# Side-chain substitutions in a nanobody modelled against elongation factor Tu

The surface covered by the nanobody consisted of β-strands and adjoining loops of elongation factor Tu from Corallococcus, and it presented a mixture of charged, polar and nonpolar side chains. The target chain used here may represent a single domain of the protein.

Target sequence: MRERLLIRAVVRLLTPEEGGSHGPMGKEFRPNWNIGSRADDGQMALDGGFVTLDDAGPLVPGQEKEAVIEPLLSEPWLHVAQGMEIPMHAGARVIGSARVLEIVWD

Starting nanobody: QGQLVESGGGLVQPGGSLRLSCADAGDTFSPSLTAWYRQAPGKERELVARIYLNGDISYADFVKGRFTISRDNAKSTLYLQMNSLKPEDTAMYYCARRVLRRLPKKYWGQGTRVTVSA

A model of the two together, with the target as the first chain:
């Protein structure tokens, strides 16, 4: 059976001054991520990834917290590696980012 | 960091049911994977069921729909409902918690014994 990919990361929510449009996030949330996926027509595609903060939360605009990202599907994420920074989206809008600390297979 | 304590094991007839509980008094904020394992005499410890962070559940093939893993977050308790028990299910049952921090650590309980015999 294939192991499930998990990503330890530092997740940050943009401030309004940075163009952020999302309020505080709770301990667990389900954003989309720009990891470089493309739709059949070549347009940017986003991939789902569940976030669990290391503490009780919330994650407020401008704040960084350690978290675990659990990709909805592991295969699209196989190129993701320590040190990468990946944009976090609500729909088409960038609302934050994550810097990858560690790749964990479980 | 808290200790995991299993309970609910015992002697049961084939076809019977048991509900195992695992109390976890440790840090409940850190992202963790929680699971049940079992170890029969003379065999290696094997995974029975696991709950992932997003709530997805994975069962070992031998479960075949007979067992159900669940978690009550308000009580910090993991459960394993075991139905249609067979003599082959006789084993020590352990709960486990893998904390996904920078220094990951896996915690085990001392186990609860399940014996299935006529």
């Amino acid at each position: 059976m294939r192991e499930r990919l998990l990503i330890r990361a530092v997740v940050r929510l943009l401030t309004p001054e940075e163009g952020g449009s999302h309020g505080p996030m709770g301990k667990e949330f389900r954003p989309n991520w720009n990891i470089g996926s493309r739709a059949d027509d070549g347009q940017m595609a986003l991939d789902g990834g569940f976030v669990t903060l290391d503490d009780a939360g919330p994650l407020v605009p401008g704040q960084e917290k350690e978290a675990v990202i659990e990709p909805l599907l592991s295969e699209p994420w196989l190129h993701v590696a320590q040190g990468m920074e990946i944009p976090m989206h609500a729909g088409a809008r960038v609302i934050g980012s994550a810097r990858v600390l560690e790749i964990v297979w479980d | 960091q808290g200790q995991l304590v299993e309970s609910g094991g015992g002697l049961v007839q084939p076809g019977g049911s048991l509900r195992l509980s695992c109390a976890d008094a440790g840090d409940t904020f850190s992202p963790s994977l929680t699971a049940w394992y079992r170890q029969a005499p003379g065999k290696e410890r094997e995974l029975v069921a696991r709950i992932y962070l997003n709530g997805d559940i994975s069962y070992a093939d031998f479960v075949k729909g007979r067992f159900t893993i669940s978690r009550d977050n308000a009580k910090s308790t993991l459960y394993l409902q075991m139905n249609s028990l067979k003599p082959e299910d006789t084993a020590m049952y352990y709960c486990a918690r893998r904390v996904l921090r920078r220094l990951p650590k896996k915690y085990w309980g001392q186990g609860t014994r399940v014996t299935v015999s006529a």

Each reported effect rested on a computed assessment of a predicted interface, so neither structures nor outcomes were measured. Residues were numbered sequentially along each chain, without an antibody numbering scheme, and the binder's complementarity-determining regions were labelled CDR1 to CDR3. Each mutant was made from, and compared with, the best design up to that point, termed the working design.

1. The p.Arg101Trp mutant of the binder was predicted to lose affinity relative to the starting design. The mutation exchanged a flexible cation in CDR3 for a bulky aromatic ring. Neither design could be placed reliably on the target, so contacts could not explain the loss, and Arg101 was kept.

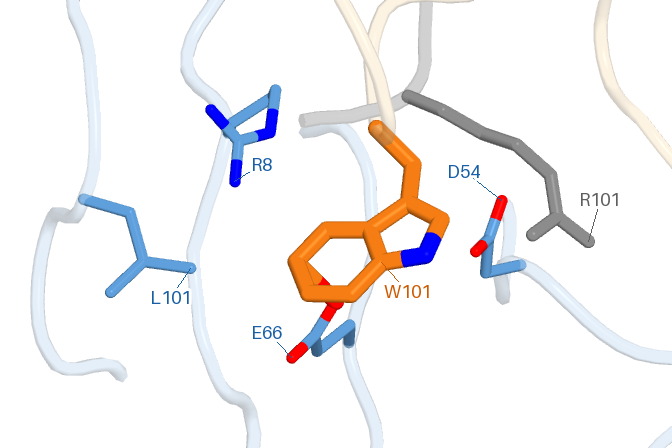
The p.Arg101Trp site, with the old side chain in gray, the new one in orange, and target Arg8, Asp54, Glu66 and Leu101 in blue. Only one of the repeated predictions is pictured each time, with dashes for its possible hydrogen bonds; the text goes by what most predictions agree on, which may be fewer bonds.

2. Following p.Leu53Tyr, predicted binding to the target was reduced. A larger, more polar side chain replaced leucine in CDR2, but the binding mode was uncertain both before and after, leaving the cause unresolved. Leu53 stayed.

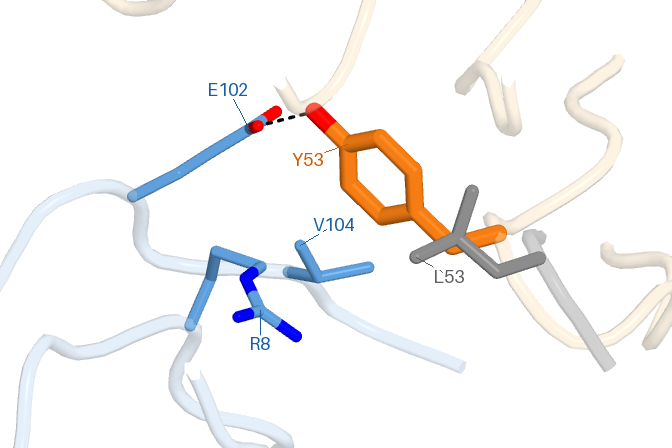
The p.Leu53Tyr site with target Arg8, Glu102 and Val104.

3. Against the target, the p.Arg98Tyr form performed worse in prediction than the working design. It removed a positive charge from CDR3, and again there was no dependable complex from which to read a reason. The starting sequence remained the working design.

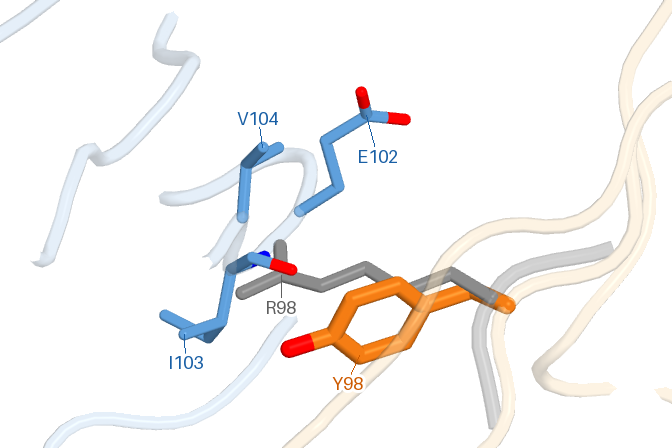
The p.Arg98Tyr site with target Glu102, Ile103 and Val104.

4. The predicted effect of p.Tyr52Met was a large improvement. The previously uncertain complex became well defined, with Met52 of CDR2 resting against target Arg4, Leu6 and Glu70. A slender, flexible methionine probably fitted between the leucine and the aliphatic portions of the charged residues more readily than a rigid tyrosine ring. This mutant became the working design.

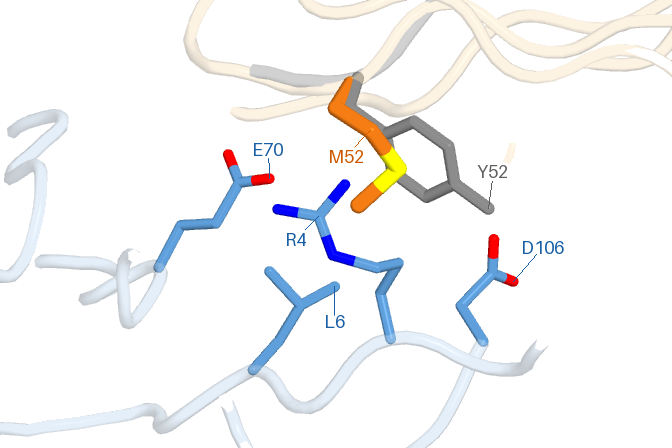
The p.Tyr52Met site with target Arg4, Leu6, Glu70 and Asp106.

5. As for p.Leu33Tyr, the binder was expected to bind far worse. Leu33 of CDR1 had lain against target Leu6 and Asp106, whereas the tyrosine mutant had no reliable placement. The ring may have been a poor fit for space that accommodated leucine, and the mutation was discarded.

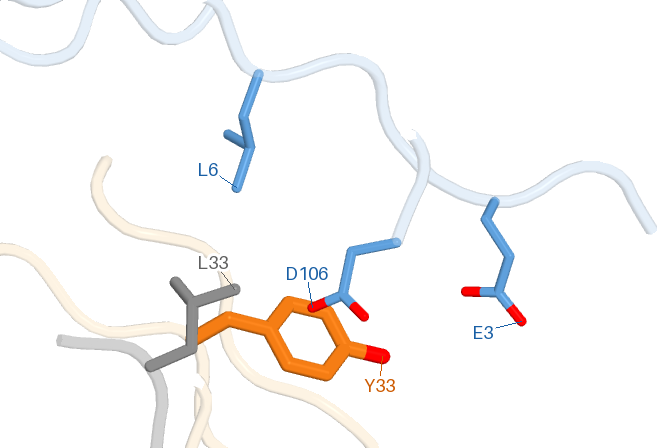
The p.Leu33Tyr site with target Glu3, Leu6 and Asp106.

6. The p.Asn54Ile mutant lost much of its predicted affinity. Asn54 of CDR2 had contacted target Phe50 and Glu70, and its backbone had formed a hydrogen bond to Glu70. With isoleucine the complex became uncertain, possibly because a branched, nonpolar side chain was ill suited to the neighbourhood of that carboxylate. The working design was unchanged.

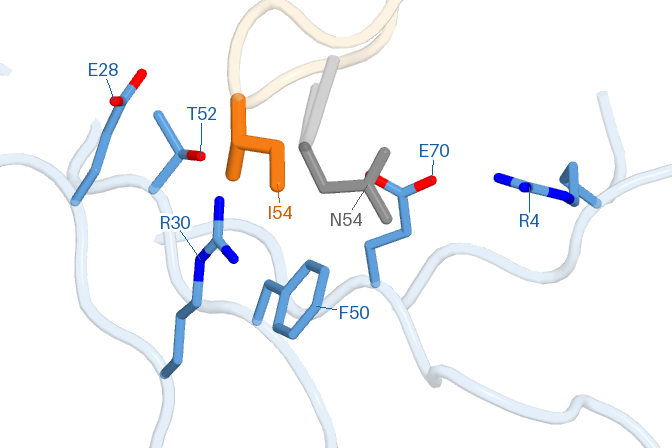
The p.Asn54Ile site with target residues including Arg30, Phe50 and Glu70.

7. Following p.Leu100Val, modelled binding was sharply reduced. Leu100 of CDR3 had covered target Leu6 and Val68 while its backbone hydrogen-bonded to Arg8. Valine preserved the nonpolar character but left the binding mode unresolved, which suggested that it was too short to reach this patch. Leucine was retained.

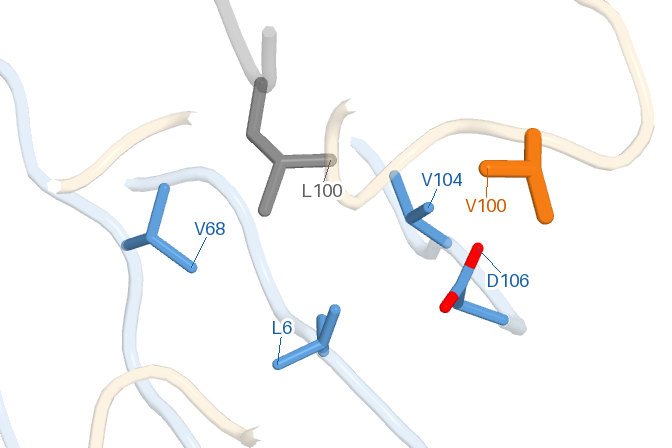
The p.Leu100Val site with target Leu6, Val68, Val104 and Asp106.

8. The p.Asp56Tyr form was predicted to perform far worse than the working design. Asp56 of CDR2 had made a salt bridge with target Arg4, which neutral tyrosine could not reproduce, and the mutant lacked a dependable orientation. Loss of charge was a likely cause, although added bulk may have contributed. Asp56 was kept.

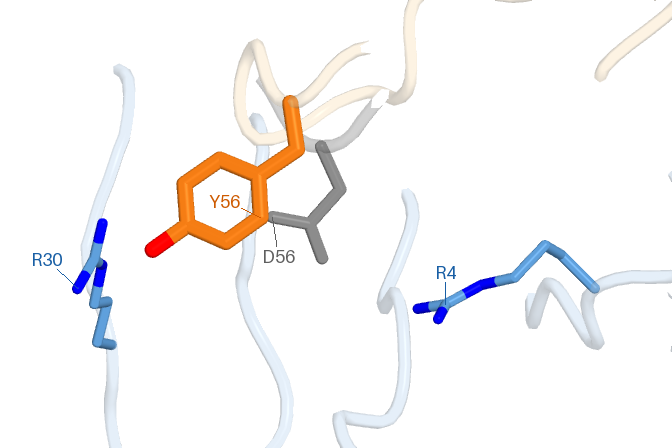
The p.Asp56Tyr site with target Arg4 and Arg30.

9. The computed outcome for p.Leu100Trp was a major setback. The contacts of binder Leu100 with target Leu6, Val68 and Arg8 gave way to an ill-defined complex. Since both a smaller and a larger nonpolar residue had fared badly, the site appeared to select for shape beyond mere hydrophobicity, and leucine again stayed.

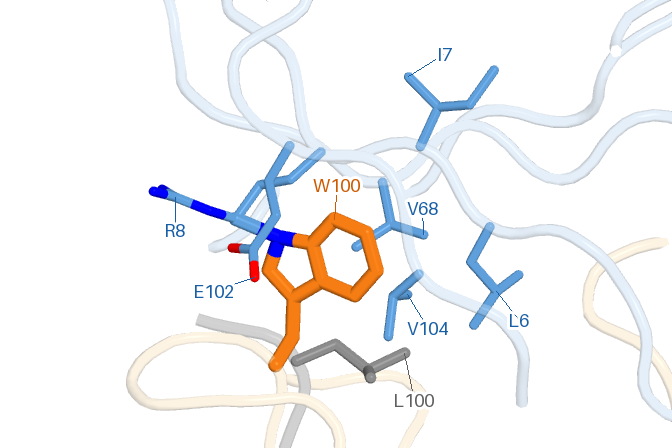
The p.Leu100Trp site with target residues including Leu6, Arg8 and Val68.

10. With p.Arg102Leu, the binder ended up with far weaker predicted binding. Arg102 of CDR3 had formed a salt bridge with target Glu66 despite lying near the like-charged Arg8, whereas leucine made no consistent contact. Other contacts shifted too: binder Leu100, Arg101 and Leu103 newly touched target Thr52, Asp54 and Arg8, respectively. In CDR1, Phe29 lost its backbone hydrogen bond to target Lys27 and its contact with Ala56, and binder Pro31 parted from target Thr52. The CDR3 gains apparently did not offset these losses, and the mutation was dropped.

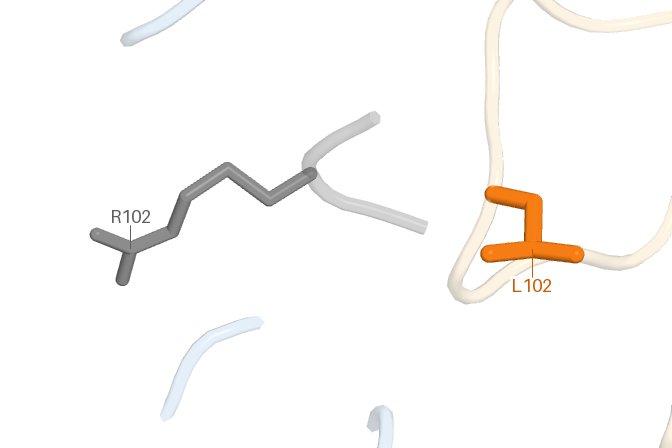
The p.Arg102Leu site, with no target residue near enough to be drawn.

11. The p.Asn54Val mutant suffered a large loss of computed affinity. Where binder Asn54 had engaged target Phe50 and Glu70, valine yielded no trustworthy arrangement. Because valine is close to asparagine in size, its branching or lack of polarity seemed a likelier cause than bulk alone. It was not carried forward.

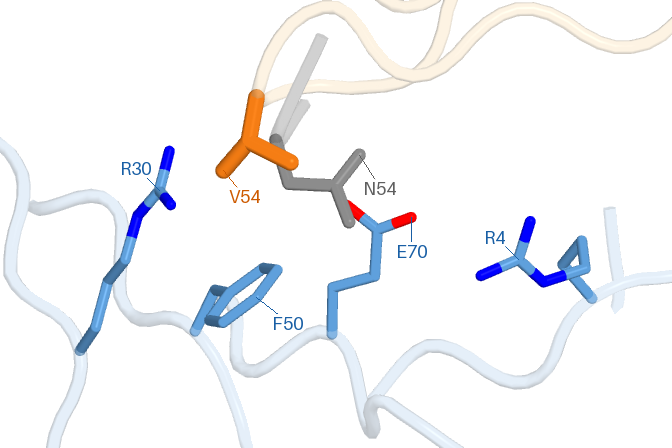
The p.Asn54Val site with target Arg4, Arg30, Phe50 and Glu70.

12. After p.Leu33Gly, predicted binding fell steeply. Glycine removed the side chain that had met target Leu6 and Asp106, and the binder could no longer be positioned with confidence. Added backbone flexibility may have played a part, but together with the tyrosine result this suggested a need for a medium-sized nonpolar residue. Leu33 was retained.

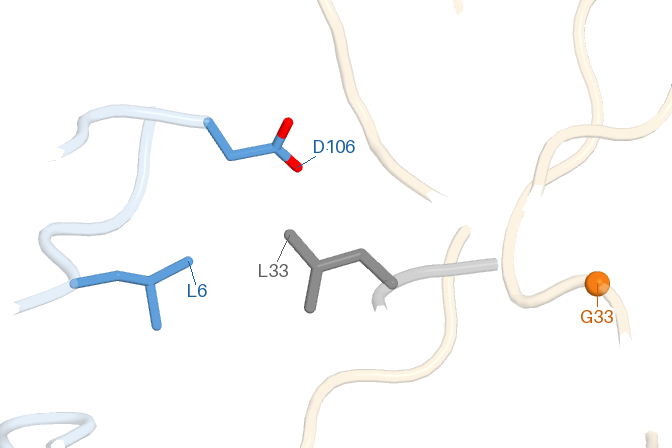
The p.Leu33Gly site with target Leu6 and Asp106.

13. Against the target, the modelled p.Pro31Phe form fared far worse than the working design. Pro31 of CDR1 had nestled against target Thr52, Leu53, Asp54 and Val68, and its replacement left the complex unresolved. Phenylalanine both added volume and released proline's constraint on the backbone, either of which could have spoiled the fit. Proline was kept.

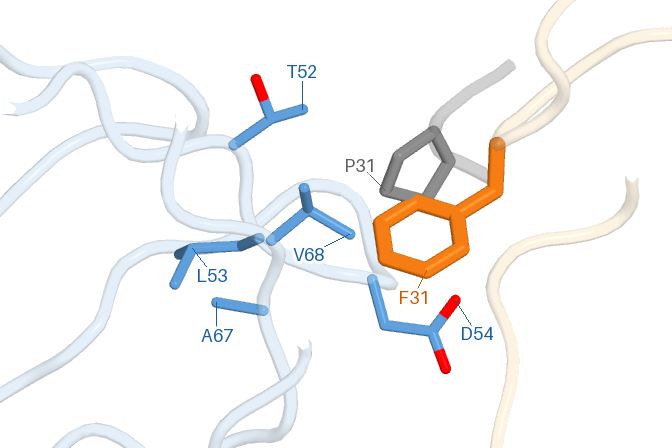
The p.Pro31Phe site with target Thr52, Leu53, Asp54, Ala67 and Val68.

14. In prediction, p.Asn54Leu amounted to a severe setback. No reliable interface replaced the one in which binder Asn54 had met target Phe50 and Glu70. Unlike isoleucine and valine, leucine is unbranched at the β-carbon, so β-branching alone could not account for these losses, and their shared nonpolar character became the simpler explanation. The mutant was set aside.

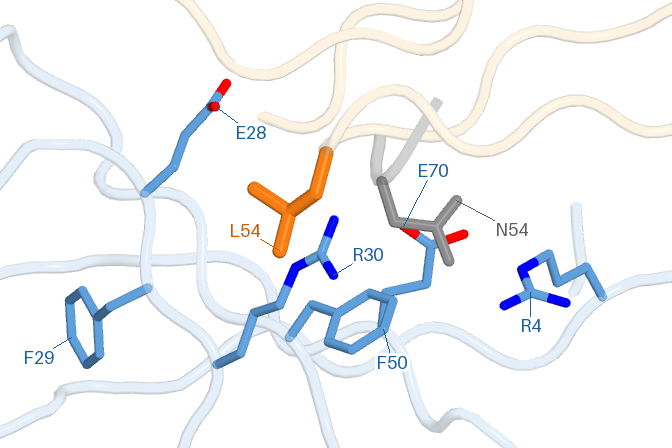
The p.Asn54Leu site with target residues including Arg30, Phe50 and Glu70.

15. As for p.Pro31Tyr, the binder was predicted to bind much more weakly. The close fit of proline against target Thr52, Leu53, Asp54 and Val68 was again succeeded by an uncertain placement. A hydroxyl on the ring brought no rescue, consistent with a preference for a compact, rigid residue, and Pro31 remained.

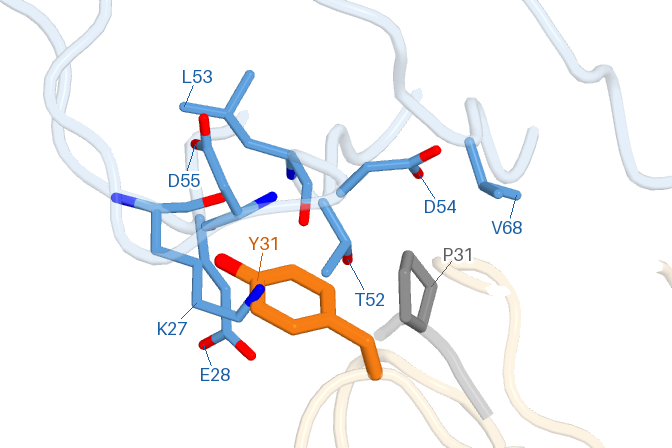
The p.Pro31Tyr site with target residues including Thr52, Leu53, Asp54 and Val68.

16. The p.Asn54Ser mutant gained greatly in predicted affinity. Serine preserved the contact with target Phe50 and the backbone hydrogen bond to Glu70, and exchanged asparagine's packing against Glu70 for a side-chain hydrogen bond. A hydroxyl close to the backbone probably suited the carboxylate, offering a donor that isoleucine, valine and leucine all lacked. Although binder Arg50 lost a hydrogen bond to the backbone of target Arg2, this mutant became the working design.

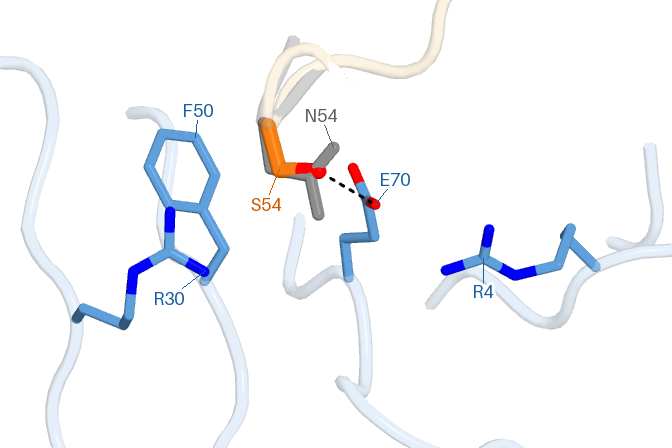
The p.Asn54Ser site with target Arg4, Arg30, Phe50 and Glu70.

17. Following p.Arg50Trp, computed binding was greatly reduced. Arg50 of CDR2 had lain against target Asp106, forming a salt bridge with it and a hydrogen bond to its backbone. The tryptophan mutant had no well-defined binding mode, plausibly because a bulky neutral ring could not complement this acidic end of the target chain. Arg50 was kept.

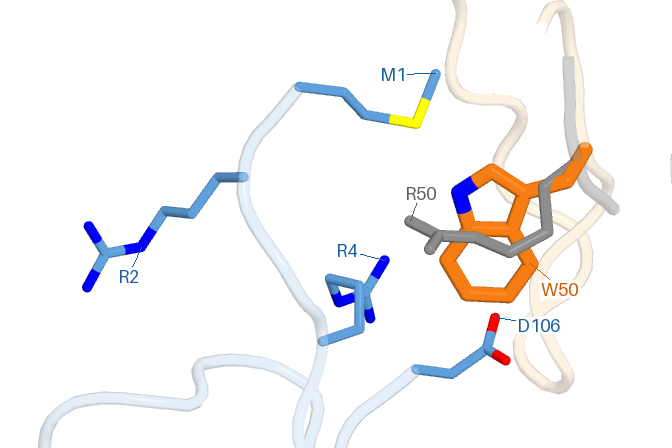
The p.Arg50Trp site with target Met1, Arg2, Arg4 and Asp106.

18. The p.Ser58Asp form was predicted to perform better than the working design. Ser58 of CDR2 had touched target Met1, whereas aspartate formed salt bridges with Arg2 and Arg4 and lay against the latter. Charge complementarity with this basic segment probably explained the gain. Elsewhere, binder Arg102 lost both its salt bridge to target Glu66 and its potentially repulsive approach to Arg8. The mutation was carried forward.

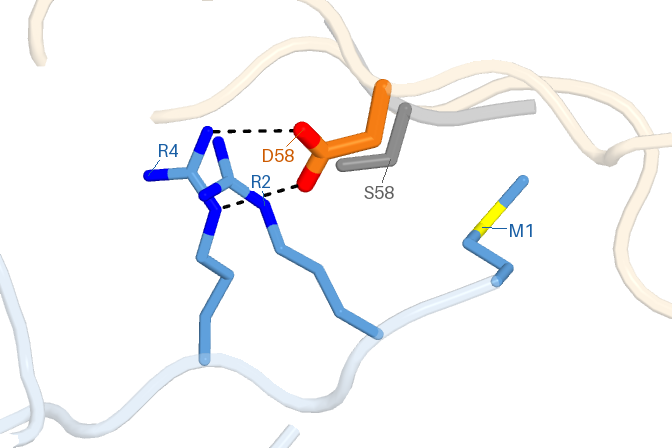
The p.Ser58Asp site with target Met1, Arg2 and Arg4.

19. The predicted result of p.Asp58Trp was a setback. Tryptophan rested against target Arg2 but gave up the salt bridges to Arg2 and Arg4. Binder Leu100 gained a backbone hydrogen bond to target Arg8, while binder Arg50 ceased to pack against target Asp106. Aromatic contact appeared to be an inadequate substitute for charge pairing, and Asp58 was retained.

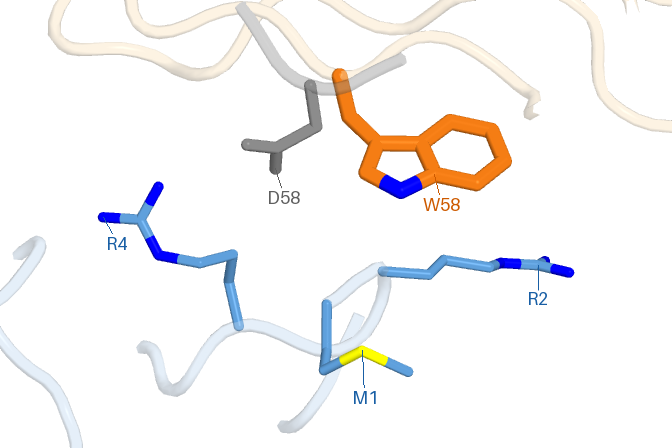
The p.Asp58Trp site with target Met1, Arg2 and Arg4.

The best design overall was mutant 18, which combined p.Tyr52Met, p.Asn54Ser and p.Ser58Asp, all in CDR2. It ranked far above the starting nanobody in predicted binding, and its interface was modelled with confidence.

Final nanobody: QGQLVESGGGLVQPGGSLRLSCADAGDTFSPSLTAWYRQAPGKERELVARIMLSGDIDYADFVKGRFTISRDNAKSTLYLQMNSLKPEDTAMYYCARRVLRRLPKKYWGQGTRVTVSA

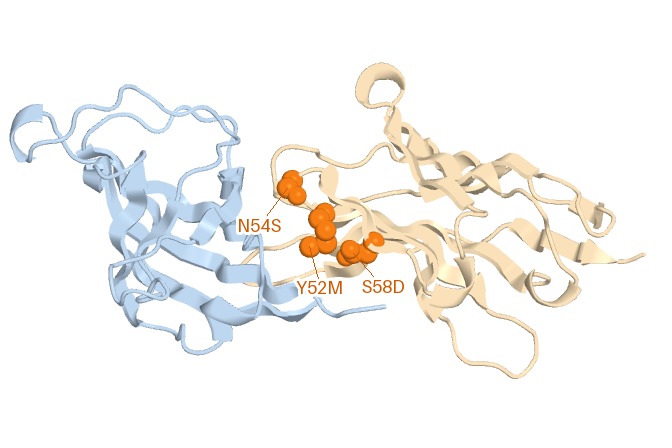
The whole final complex, with the target in pale blue, the binder in pale orange and the side chains that differ from the start as orange spheres.

Taken together, the predictions favoured an interface built around CDR2. They preferred a flexible, nonpolar methionine at binder position 52 against target Arg4, Leu6 and Glu70, and a small hydrogen-bonding serine at position 54 beside target Phe50 and Glu70. Between them, binder Leu53 covered target Phe50 and Val68. Complementary charges were favoured at both ends of the target chain: binder Asp56 paired with target Arg4, binder Asp58 with target Arg2 and Arg4, and binder Arg50 and Arg98 with target Asp106.

In the other loops, the predictions favoured a compact proline at binder position 31, against target Thr52, Asp54 and Val68, and leucines at positions 33 and 100, both against target Leu6. The binder changes to avoid were aromatic replacements, which fared worse wherever they were introduced, shortening of Leu33 or Leu100, and aliphatic residues at position 54. Leucine in place of Arg102 was also disfavoured, although that arginine made no steady contact in the final complex.